# Mutating a nanobody against an eL8/eL30/eS12/Gadd45 domain protein

The target was a protein containing a ribosomal protein eL8/eL30/eS12/Gadd45 domain, and the sequence used may represent only one domain of it. The site examined consisted of loops, parts of neighboring helices and a strand residue.

Target sequence: MAPKKNKRTADSINSRLALVMKSGKVTLGYKSTLKSLRTGKAKLVIIAGNTPPLRKSELEYYAMLSKTSVHHFSGNNIELGTACGKLFRCSTMAIIDAGDSDILTTSTE

Starting nanobody: EVQLLESGGGLVQAGDSLRLSCAASGRTSSIEATGWFRQAPGKEREFVAAIIGSSGSTYYADSVKGRFTISRDNAKNTVYLQMNSLKPEDTAIYYCAALYSRDDDSDDDSPADIYWGQGTQVTVSS

Predicted starting complex, target first:
């Protein structure tokens, strides 16, 4: 199986994230993301590529229990925060309301 | 500590180009990303472009893609924003910002380590 490059997907998700930030609702950060999973509000969880393995596994477990999709962002936490239009470290985030973005219909890409 | 000095702003005509510079001094090896933000009168500060310190990856707001280019000269600790095909809606105060890696910011997703320049005015007349 040849590995697939995710650079195209990361560029596409950056534009979708920017639109969610403008027209929808997100929560940024590990603690608030867990809360959104426990309360059933998260529609998609995005995990930065440099998230520690134990934390990543924990987030995946809670997402599985709540039947919430997970997207593994190819960039690090600085790149994820930057994709959201903030110069900000963002290791984990949740989409609560996609607004005008089609990020939920093209998730996992 | 880190200090950021913007330069290159001014008054230009629509369609012109302008190059902004952000010179960093101090402990520049700890800068993880440098970006440009802008604030037009009566509007909130908005993201324009950023470059990641280690990888050189670049990010742009949709409104400037294809017209603006962010770049870096590591020998001079300077980040540039080349602004082409300027429009009146690009008129704003442009701020350089640096995300600084402090020791032990362990697991919070916080913007607490951002250093801002004082801003440089760009005015684009029709």
């Amino acid at each position: 199986m040849a590995p697939k490059k995710n650079k195209r997907t990361a560029d596409s998700i950056n534009s979708r994230l920017a639109l969610v930030m403008k027209s929808g609702k997100v929560t940024l950060g590990y603690k608030s993301t867990l809360k959104s999973l426990r309360t059933g509000k998260a529609k998609l969880v995005i995990i930065a590529g440099n998230t520690p393995p134990l934390r990543k596994s924990e987030l995946e477990y809670y997402a599985m229990l709540s039947k919430t999709s997970v997207h593994h962002f190819s960039g690090n936490n600085i790149e994820l925060g930057t994709a959201c239009g903030k110069l900000f470290r963002c290791s984990t985030m949740a989409i609560i309301d996609a607004g005008d973005s089609d990020i939920l219909t093209t998730s996992t890409e | 500590e880190v200090q950021l000095l913007e330069s290159g702003g001014g008054l230009v005509q629509a369609g012109d180009s302008l190059r902004l510079s952000c010179a960093a001094s101090g402990r520049t090896s700890s800068i993880e990303a440098t970006g440009w933000f802008r604030q037009a009168p009566g509007k909130e500060r908005e993201f324009v472009a950023a470059i990641i310190g280690s990888s050189g990856s670049t990010y742009y707001a949709d409104s400037v893609k294809g017209r603006f280019t962010i770049s870096r000269d590591n020998a001079k600790n300077t980040v540039y924003l080349q602004m082409n095909s300027l429009k009146p809606e690009d008129t704003a105060i442009y701020y350089c910002a640096a995300l600084y890696s402090r020791d032990d910011d362990s697991d919070d997703d916080s913007p607490a380590d951002i250093y801002w320049g004082q801003g440089t005015q760009v005015t684009v007349s029709s």

Residues are numbered sequentially along each chain, without an antibody numbering scheme. All structures and binding outcomes here were predictions, with no experimental measurements behind them.

The starting nanobody could not be placed on the target with confidence. It served as the first current lead, the design against which each mutation was compared until a better one replaced it.

## Trial 1: E32I

The mutation E32I, in the nanobody's first complementarity-determining region (CDR1), decreased predicted affinity. It exchanged a carboxylate for a branched hydrocarbon, but neither version had a reliable pose, so no contact could explain the result. Glu32 was kept.

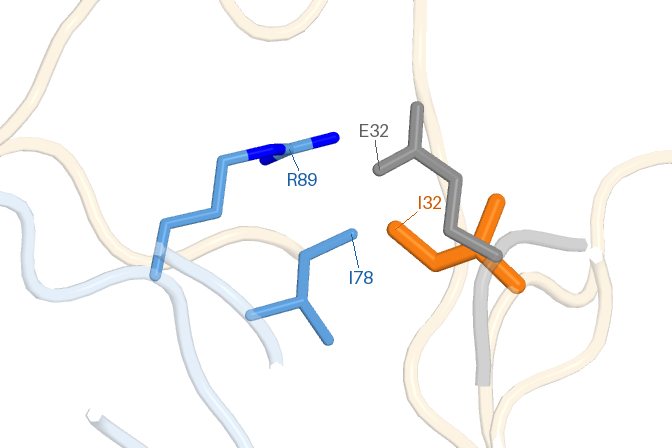
E32I near target Ile78 and Arg89, with the old side chain in gray, the new one in orange and target residues in blue. Here and below, any dashes link polar atoms that lie close in one sampled model; the text follows the consensus of the predictions, so the two can differ.

## Trial 2: P111I

With P111I in CDR3, the nanobody was predicted to bind worse. Removing proline frees the backbone, but the binding mode was uncertain both before and after, leaving the cause unknown. Pro111 stayed.

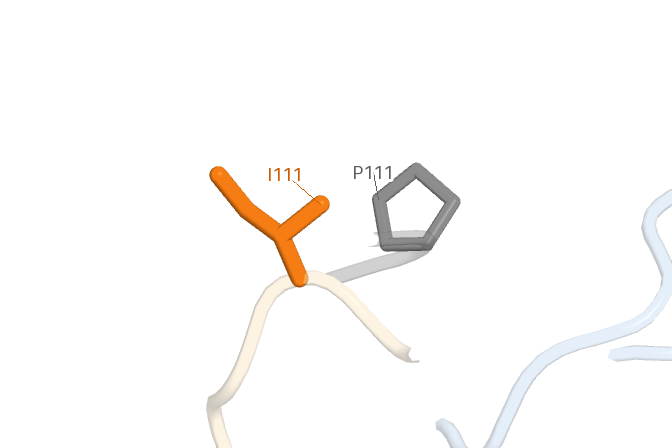
P111I with the old binder laid onto the new pose and no target residue near enough to draw.

## Trial 3: I114F

I114F, toward the end of CDR3, was predicted to destabilize the complex. An aromatic ring in place of the aliphatic side chain still gave no dependable pose to interpret, and the mutation was discarded.

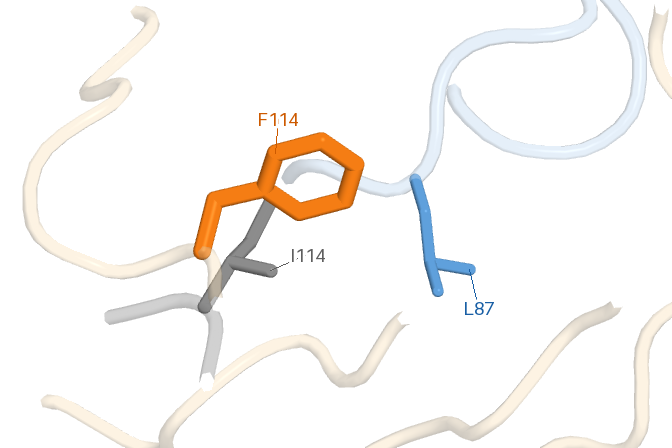
I114F beside target Leu87.

## Trial 4: D105Y

Predicted affinity increased with D105Y in CDR3. The nanobody now had an interpretable pose, in which its Tyr105 grazed target Arg55 and Ser91. Such faint contacts hardly explained the gain, although trading a charge for an aromatic ring may have helped the acidic loop settle. This variant became the current lead.

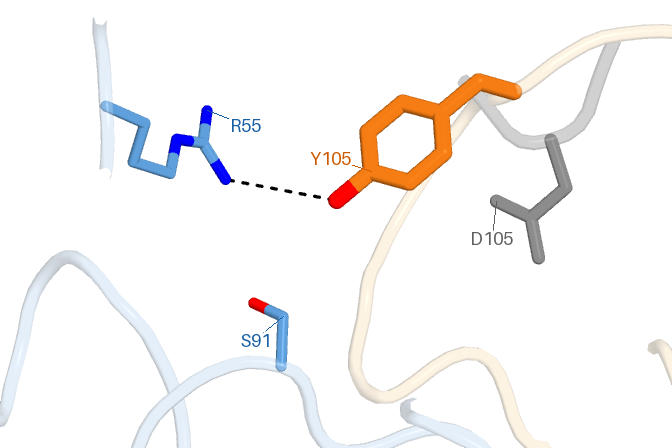
D105Y near target Arg55 and Ser91, with the old binder laid onto the new pose.

## Trial 5: D113E

The CDR3 mutation D113E was predicted to weaken binding. The nanobody's Asp113 had formed a salt bridge with target Arg89, whereas the glutamate variant could not be placed reliably. The charge was unchanged, which suggested that the extra methylene was poorly tolerated. Asp113 was retained.

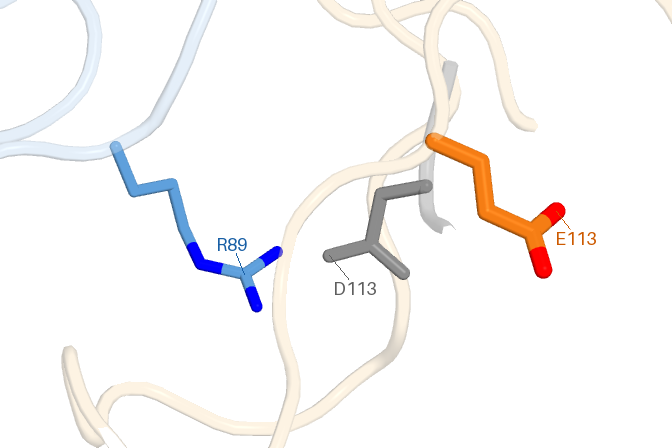
D113E beside target Arg89.

## Trial 6: Y100E

Y100E, in CDR3, left predicted affinity essentially unchanged. With either side chain, the nanobody's residue 100 hydrogen-bonded to target Arg89 through its backbone. Elsewhere, nanobody Asp108 gained packing against target Gly29 and a hydrogen bond to the backbone of target Tyr30. These additions brought no net benefit, and the current lead stood.

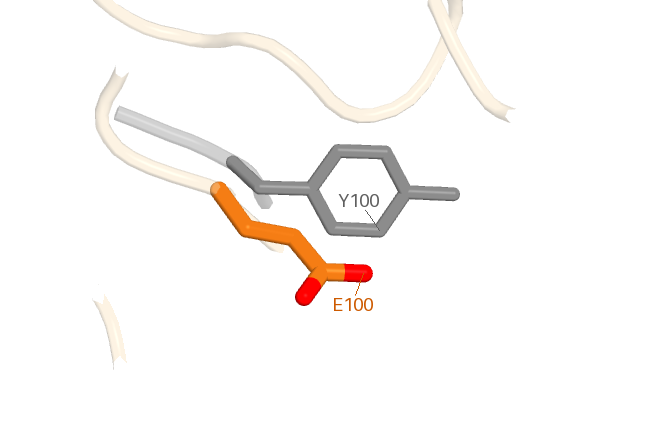
Y100E, with no target residue within drawing distance.

## Trial 7: Y100L

Y100L, at the same position, was predicted to stabilize the complex. The backbone hydrogen bond to target Arg89 persisted. Nanobody Asp108 gained the same contacts as in the previous trial, along with a hydrogen bond to the backbone of target Ser91.

Since tyrosine, glutamate and leucine all made the same direct contact, the effect was probably indirect. Replacing the ring may have let the loop seat differently, with leucine supporting that arrangement better than glutamate. Leu100 joined Tyr105 in the current lead.

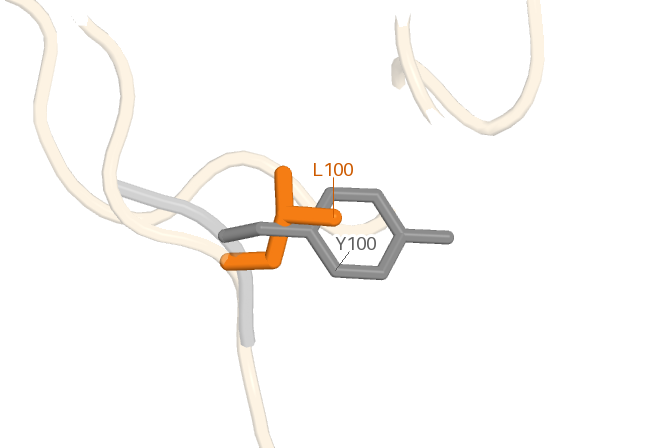
Y100L, with no target residue close enough to appear.

## Trial 8: D109V

The nanobody was predicted to bind worse after D109V in CDR3. Its Asp109 had packed against target Phe88 and Arg89, and held Arg89 through a salt bridge, a side-chain hydrogen bond to the backbone and a backbone-to-backbone bond. Valine preserved only the Phe88 packing.

Nanobody Asp107 also lost its backbone pairing with target Ser91, and Asp108 let go of target Gly29 and Tyr30. A salt bridge from nanobody Asp113 to target Arg89 appeared without making up the difference. Asp109 seemed to anchor its neighbors, and it was kept.

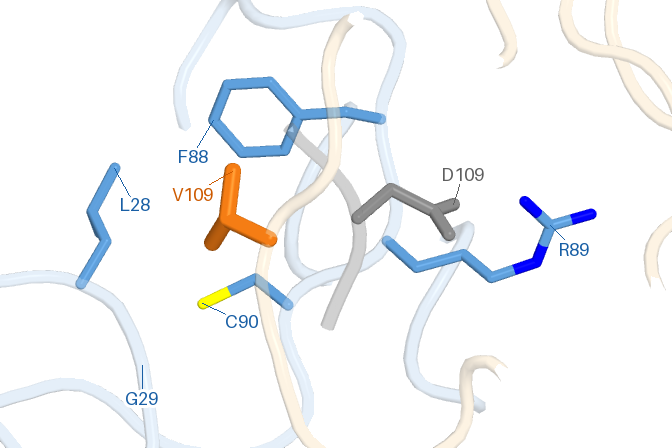
D109V among target Leu28, Gly29, Phe88, Arg89 and Cys90.

## Trial 9: D107Q

D107Q lowered predicted affinity. In the current lead, CDR3 Asp107 formed a salt bridge with target Arg55, while its backbone hydrogen-bonded to target Asn77 and Ser91. The longer, neutral glutamine made no persistent contact. Packing of nanobody Asp108 on target Gly29 and of nanobody Ile114 on target Phe88 also disappeared. The charge pair had probably held the backbone in position, and Asp107 remained.

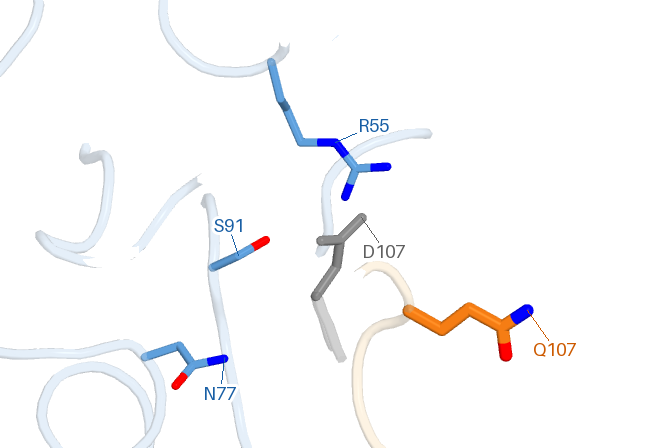
D107Q with target Arg55, Asn77 and Ser91.

## Trial 10: I114T

Predicted affinity rose with I114T in CDR3. The nanobody's Ile114 had packed against target Phe88; threonine instead packed against target Leu87 and hydrogen-bonded to its backbone. Nanobody Tyr59 lost its packing on target Ala83.

Threonine is branched like isoleucine, but smaller and equipped with a hydroxyl. That combination plausibly suited a spot where a hydrophobic side chain lay beside an available backbone group. The mutation was carried into the current lead.

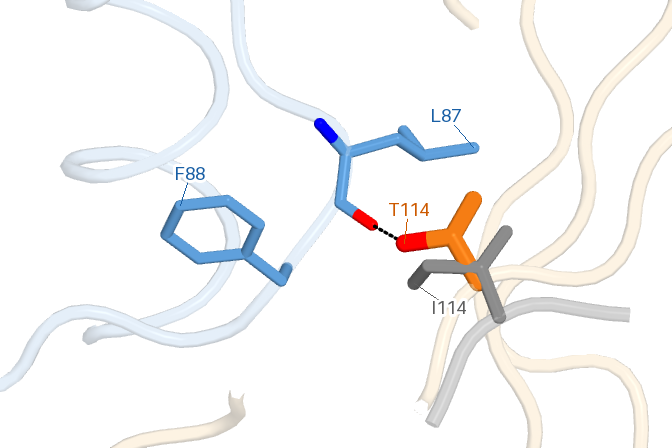
I114T next to target Leu87 and Phe88.

## Trial 11: S110D

S110D, in CDR3, was predicted to destabilize the complex. The nanobody's Ser110 had only brushed target Phe88, and aspartate found no lasting partner. The backbones of nanobody Ser106 and Asp107 lost their hydrogen bonds to target Asn77, and Asp107 lost its backbone pairing with target Ser91. Another negative charge beside a run of aspartates may have distorted the loop. Ser110 stayed.

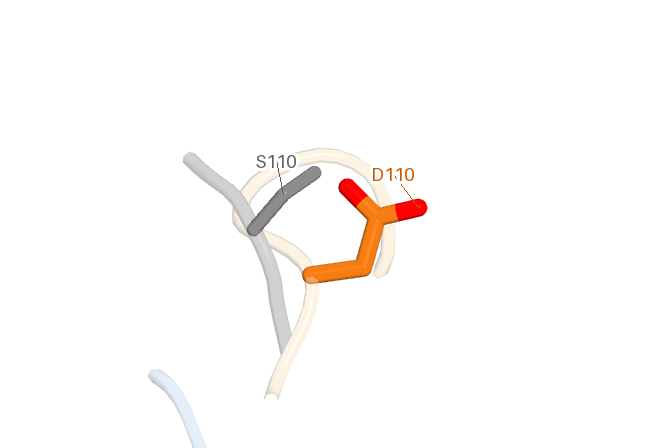
S110D, with no target residue near enough to show.

## Trial 12: G35F

Predicted affinity fell sharply with G35F, at the end of CDR1. The nanobody's Gly35 had made a glancing contact with target Leu87, and the phenylalanine variant had no reliable pose. The ring may have filled space needed by the target or by the nanobody's own loops. The mutation was dropped.

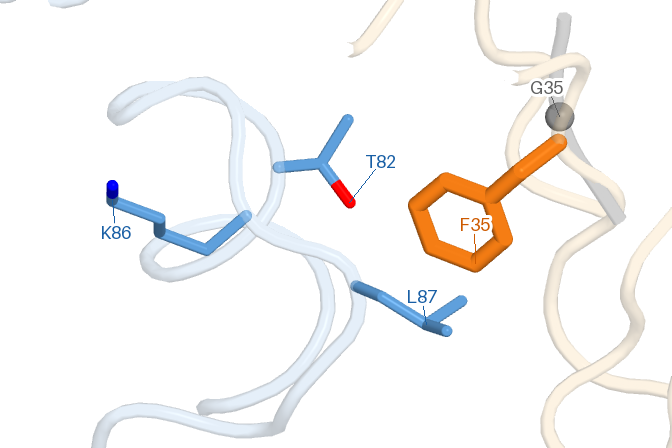
G35F near target Thr82, Lys86 and Leu87.

## Trial 13: D108E

The CDR3 variant D108E was predicted to bind worse. The nanobody's Asp108 had packed against target Gly29 and hydrogen-bonded to the backbones of target Tyr30 and Ser91, as well as to the Ser91 side chain. Glutamate kept only the Tyr30 bond.

Nanobody Asp107 lost backbone bonds to target Asn77 and Ser91, and Asp109 lost its side-chain bond to the backbone of target Arg89, although nanobody Asp113 gained a salt bridge with that arginine. The site appeared to need aspartate's short reach, so Asp108 was kept.

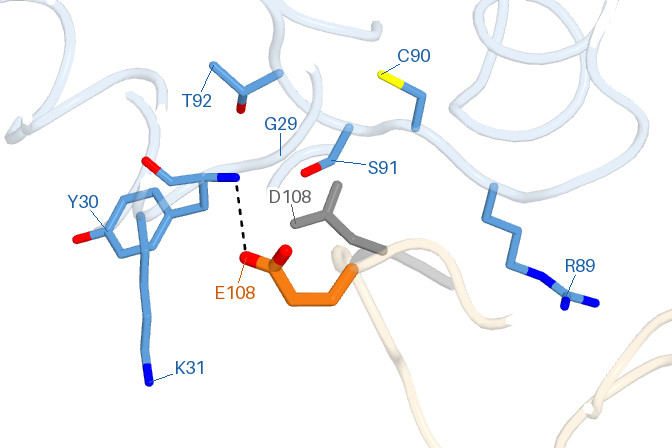
D108E surrounded by target residues including Gly29, Tyr30, Arg89 and Ser91.

## Trial 14: G35M

G35M in CDR1 was predicted to destabilize the complex severely. The light contact between nanobody Gly35 and target Leu87 again gave way to an uncertain pose. Flexible methionine fared poorly, as rigid phenylalanine had, suggesting that there was little room for a large side chain of either shape. Glycine was retained.

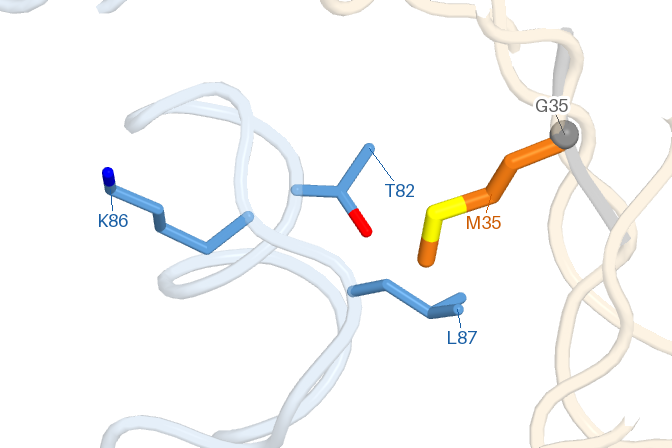
G35M near target Thr82, Lys86 and Leu87.

## Trial 15: D108Y

With D108Y in CDR3, predicted affinity decreased greatly. Tyrosine gave up the aspartate's contacts with target Gly29, Tyr30 and Ser91 and merely skimmed target Arg89. Nanobody Asp107 shifted from target Asn77 to packing and hydrogen bonding with target Tyr30. Nanobody Thr114 lost its packing on target Leu87, while nanobody Tyr59 regained target Ala83.

Glutamate had kept part of the polar network at this position, whereas tyrosine kept none of it. Both size and the carboxylate therefore seemed to matter, and Asp108 stayed.

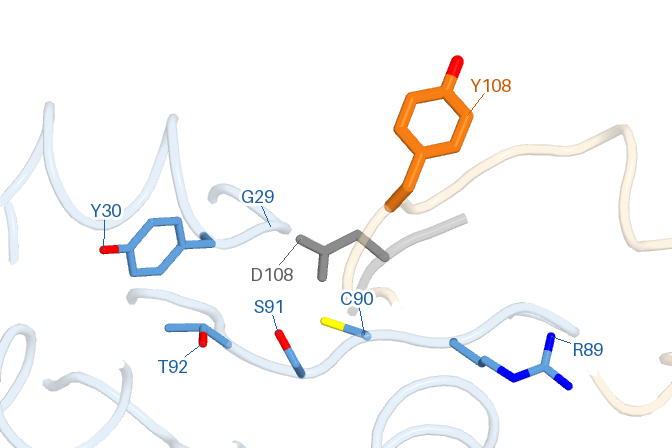
D108Y among target residues including Gly29, Tyr30, Arg89 and Ser91.

## Trial 16: L99E

L99E, in CDR3, was predicted to bind far worse. The nanobody's Leu99 had nestled against target Ile78, Leu87, Phe88 and Arg89, but the glutamate variant had no trustworthy pose. Burying a carboxylate in this largely hydrophobic patch was probably too costly, even with an arginine nearby. Leu99 was preserved.

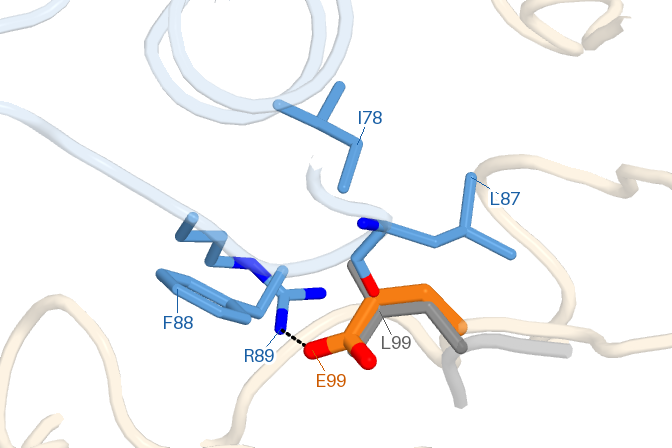
L99E with target Ile78, Leu87, Phe88 and Arg89.

## Trial 17: T114Y

A large drop in predicted affinity followed T114Y in CDR3. The nanobody's Thr114 had packed on target Leu87 and bonded to its backbone; with tyrosine, the pose became unreliable. Tyrosine also has a hydroxyl, but carries it at the far end of a bulky ring. Together with the earlier phenylalanine result, this suggested a preference for a compact side chain. Thr114 remained.

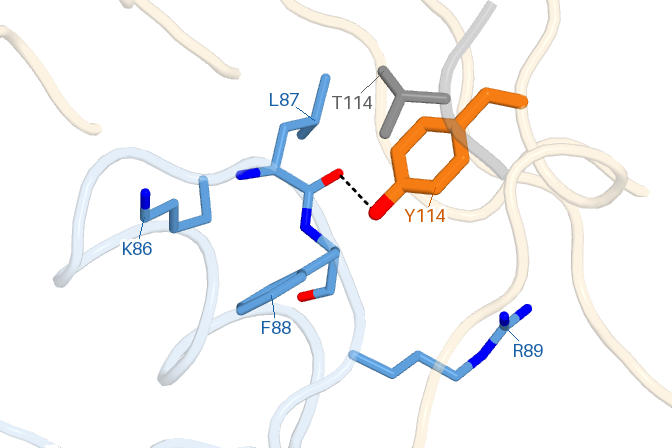
T114Y beside target Lys86, Leu87, Phe88 and Arg89.

## Trial 18: Y105G

Y105G in CDR3 decreased predicted affinity. In the current lead, nanobody Tyr105 had come to rest on target Pro52, while glycine made no steady contact. Nanobody Tyr59 lost its packing and hydrogen bond with target Glu79, and nanobody Ser106 lost its backbone bond to target Asn77. Nanobody Asp109 gained contacts with target Asn77, Cys90 and Ser91, but these did not compensate.

Aromatic rings pack well against proline. Tyrosine's advantage over both aspartate and glycine suggested that the ring itself contributed, and it was kept.

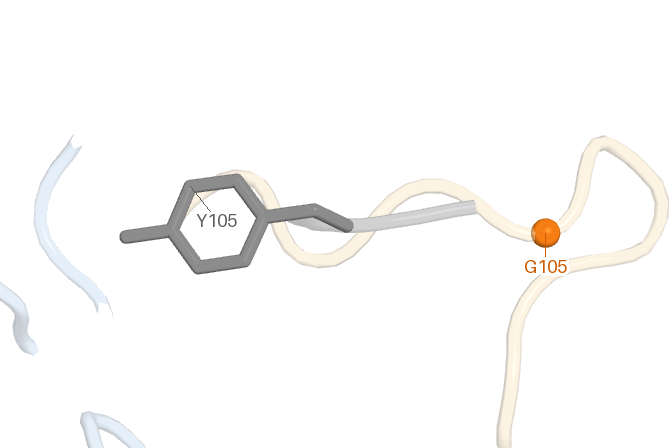
Y105G with the old binder laid onto the new pose and no target residue close enough to draw.

## The final design

The best design overall carried D105Y, Y100L and I114T, all in CDR3. It was predicted to bind far better than the starting nanobody, although confidence in its modelled interface was only moderate.

Final nanobody: EVQLLESGGGLVQAGDSLRLSCAASGRTSSIEATGWFRQAPGKEREFVAAIIGSSGSTYYADSVKGRFTISRDNAKNTVYLQMNSLKPEDTAIYYCAALLSRDDYSDDDSPADTYWGQGTQVTVSS

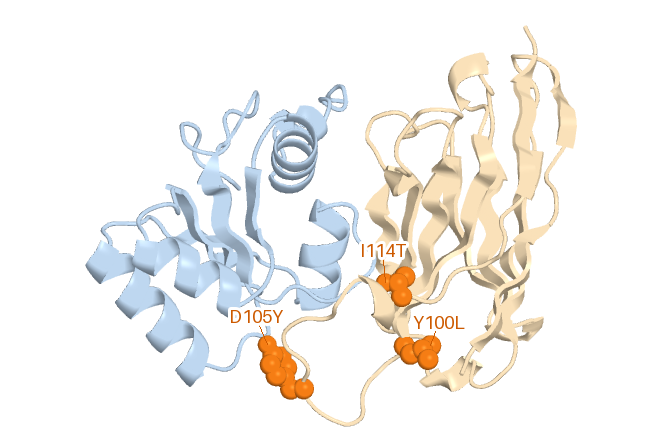
The final complex, with the target in pale blue, the nanobody in pale orange and the side chains that differ from the start as orange spheres.

## What this target wants from a binder

The predictions favored a run of short, acidic side chains in CDR3. Nanobody Asp107 paired with target Arg55, Asp108 bonded to target Tyr30 and Ser91, and Asp109 held target Arg89. Every replacement tried at these positions lowered predicted affinity and disturbed neighboring contacts.

Beside this polar network, the models favored hydrophobic leucine at nanobody position 99, against target Ile78, Leu87 and Phe88. They also preferred compact threonine at 114 for target Leu87, tyrosine at 105 for target Pro52, and leucine at 100, probably for loop shape. Further support came from nanobody positions that were never varied: framework Phe37 on target Leu87, framework Phe47 on target Thr82 and Gly85, CDR2 Ile52 on target Ile78, and CDR2 Tyr59 on target Glu79 and Thr82.

The changes to avoid in the nanobody, according to these predictions, were large side chains at 35, aromatic rings at 108 or 114, a negative charge at 99 or 110, and lengthening aspartate to glutamate at 108 or 113. Acidic residues were favored where their reach matched a particular partner on the target.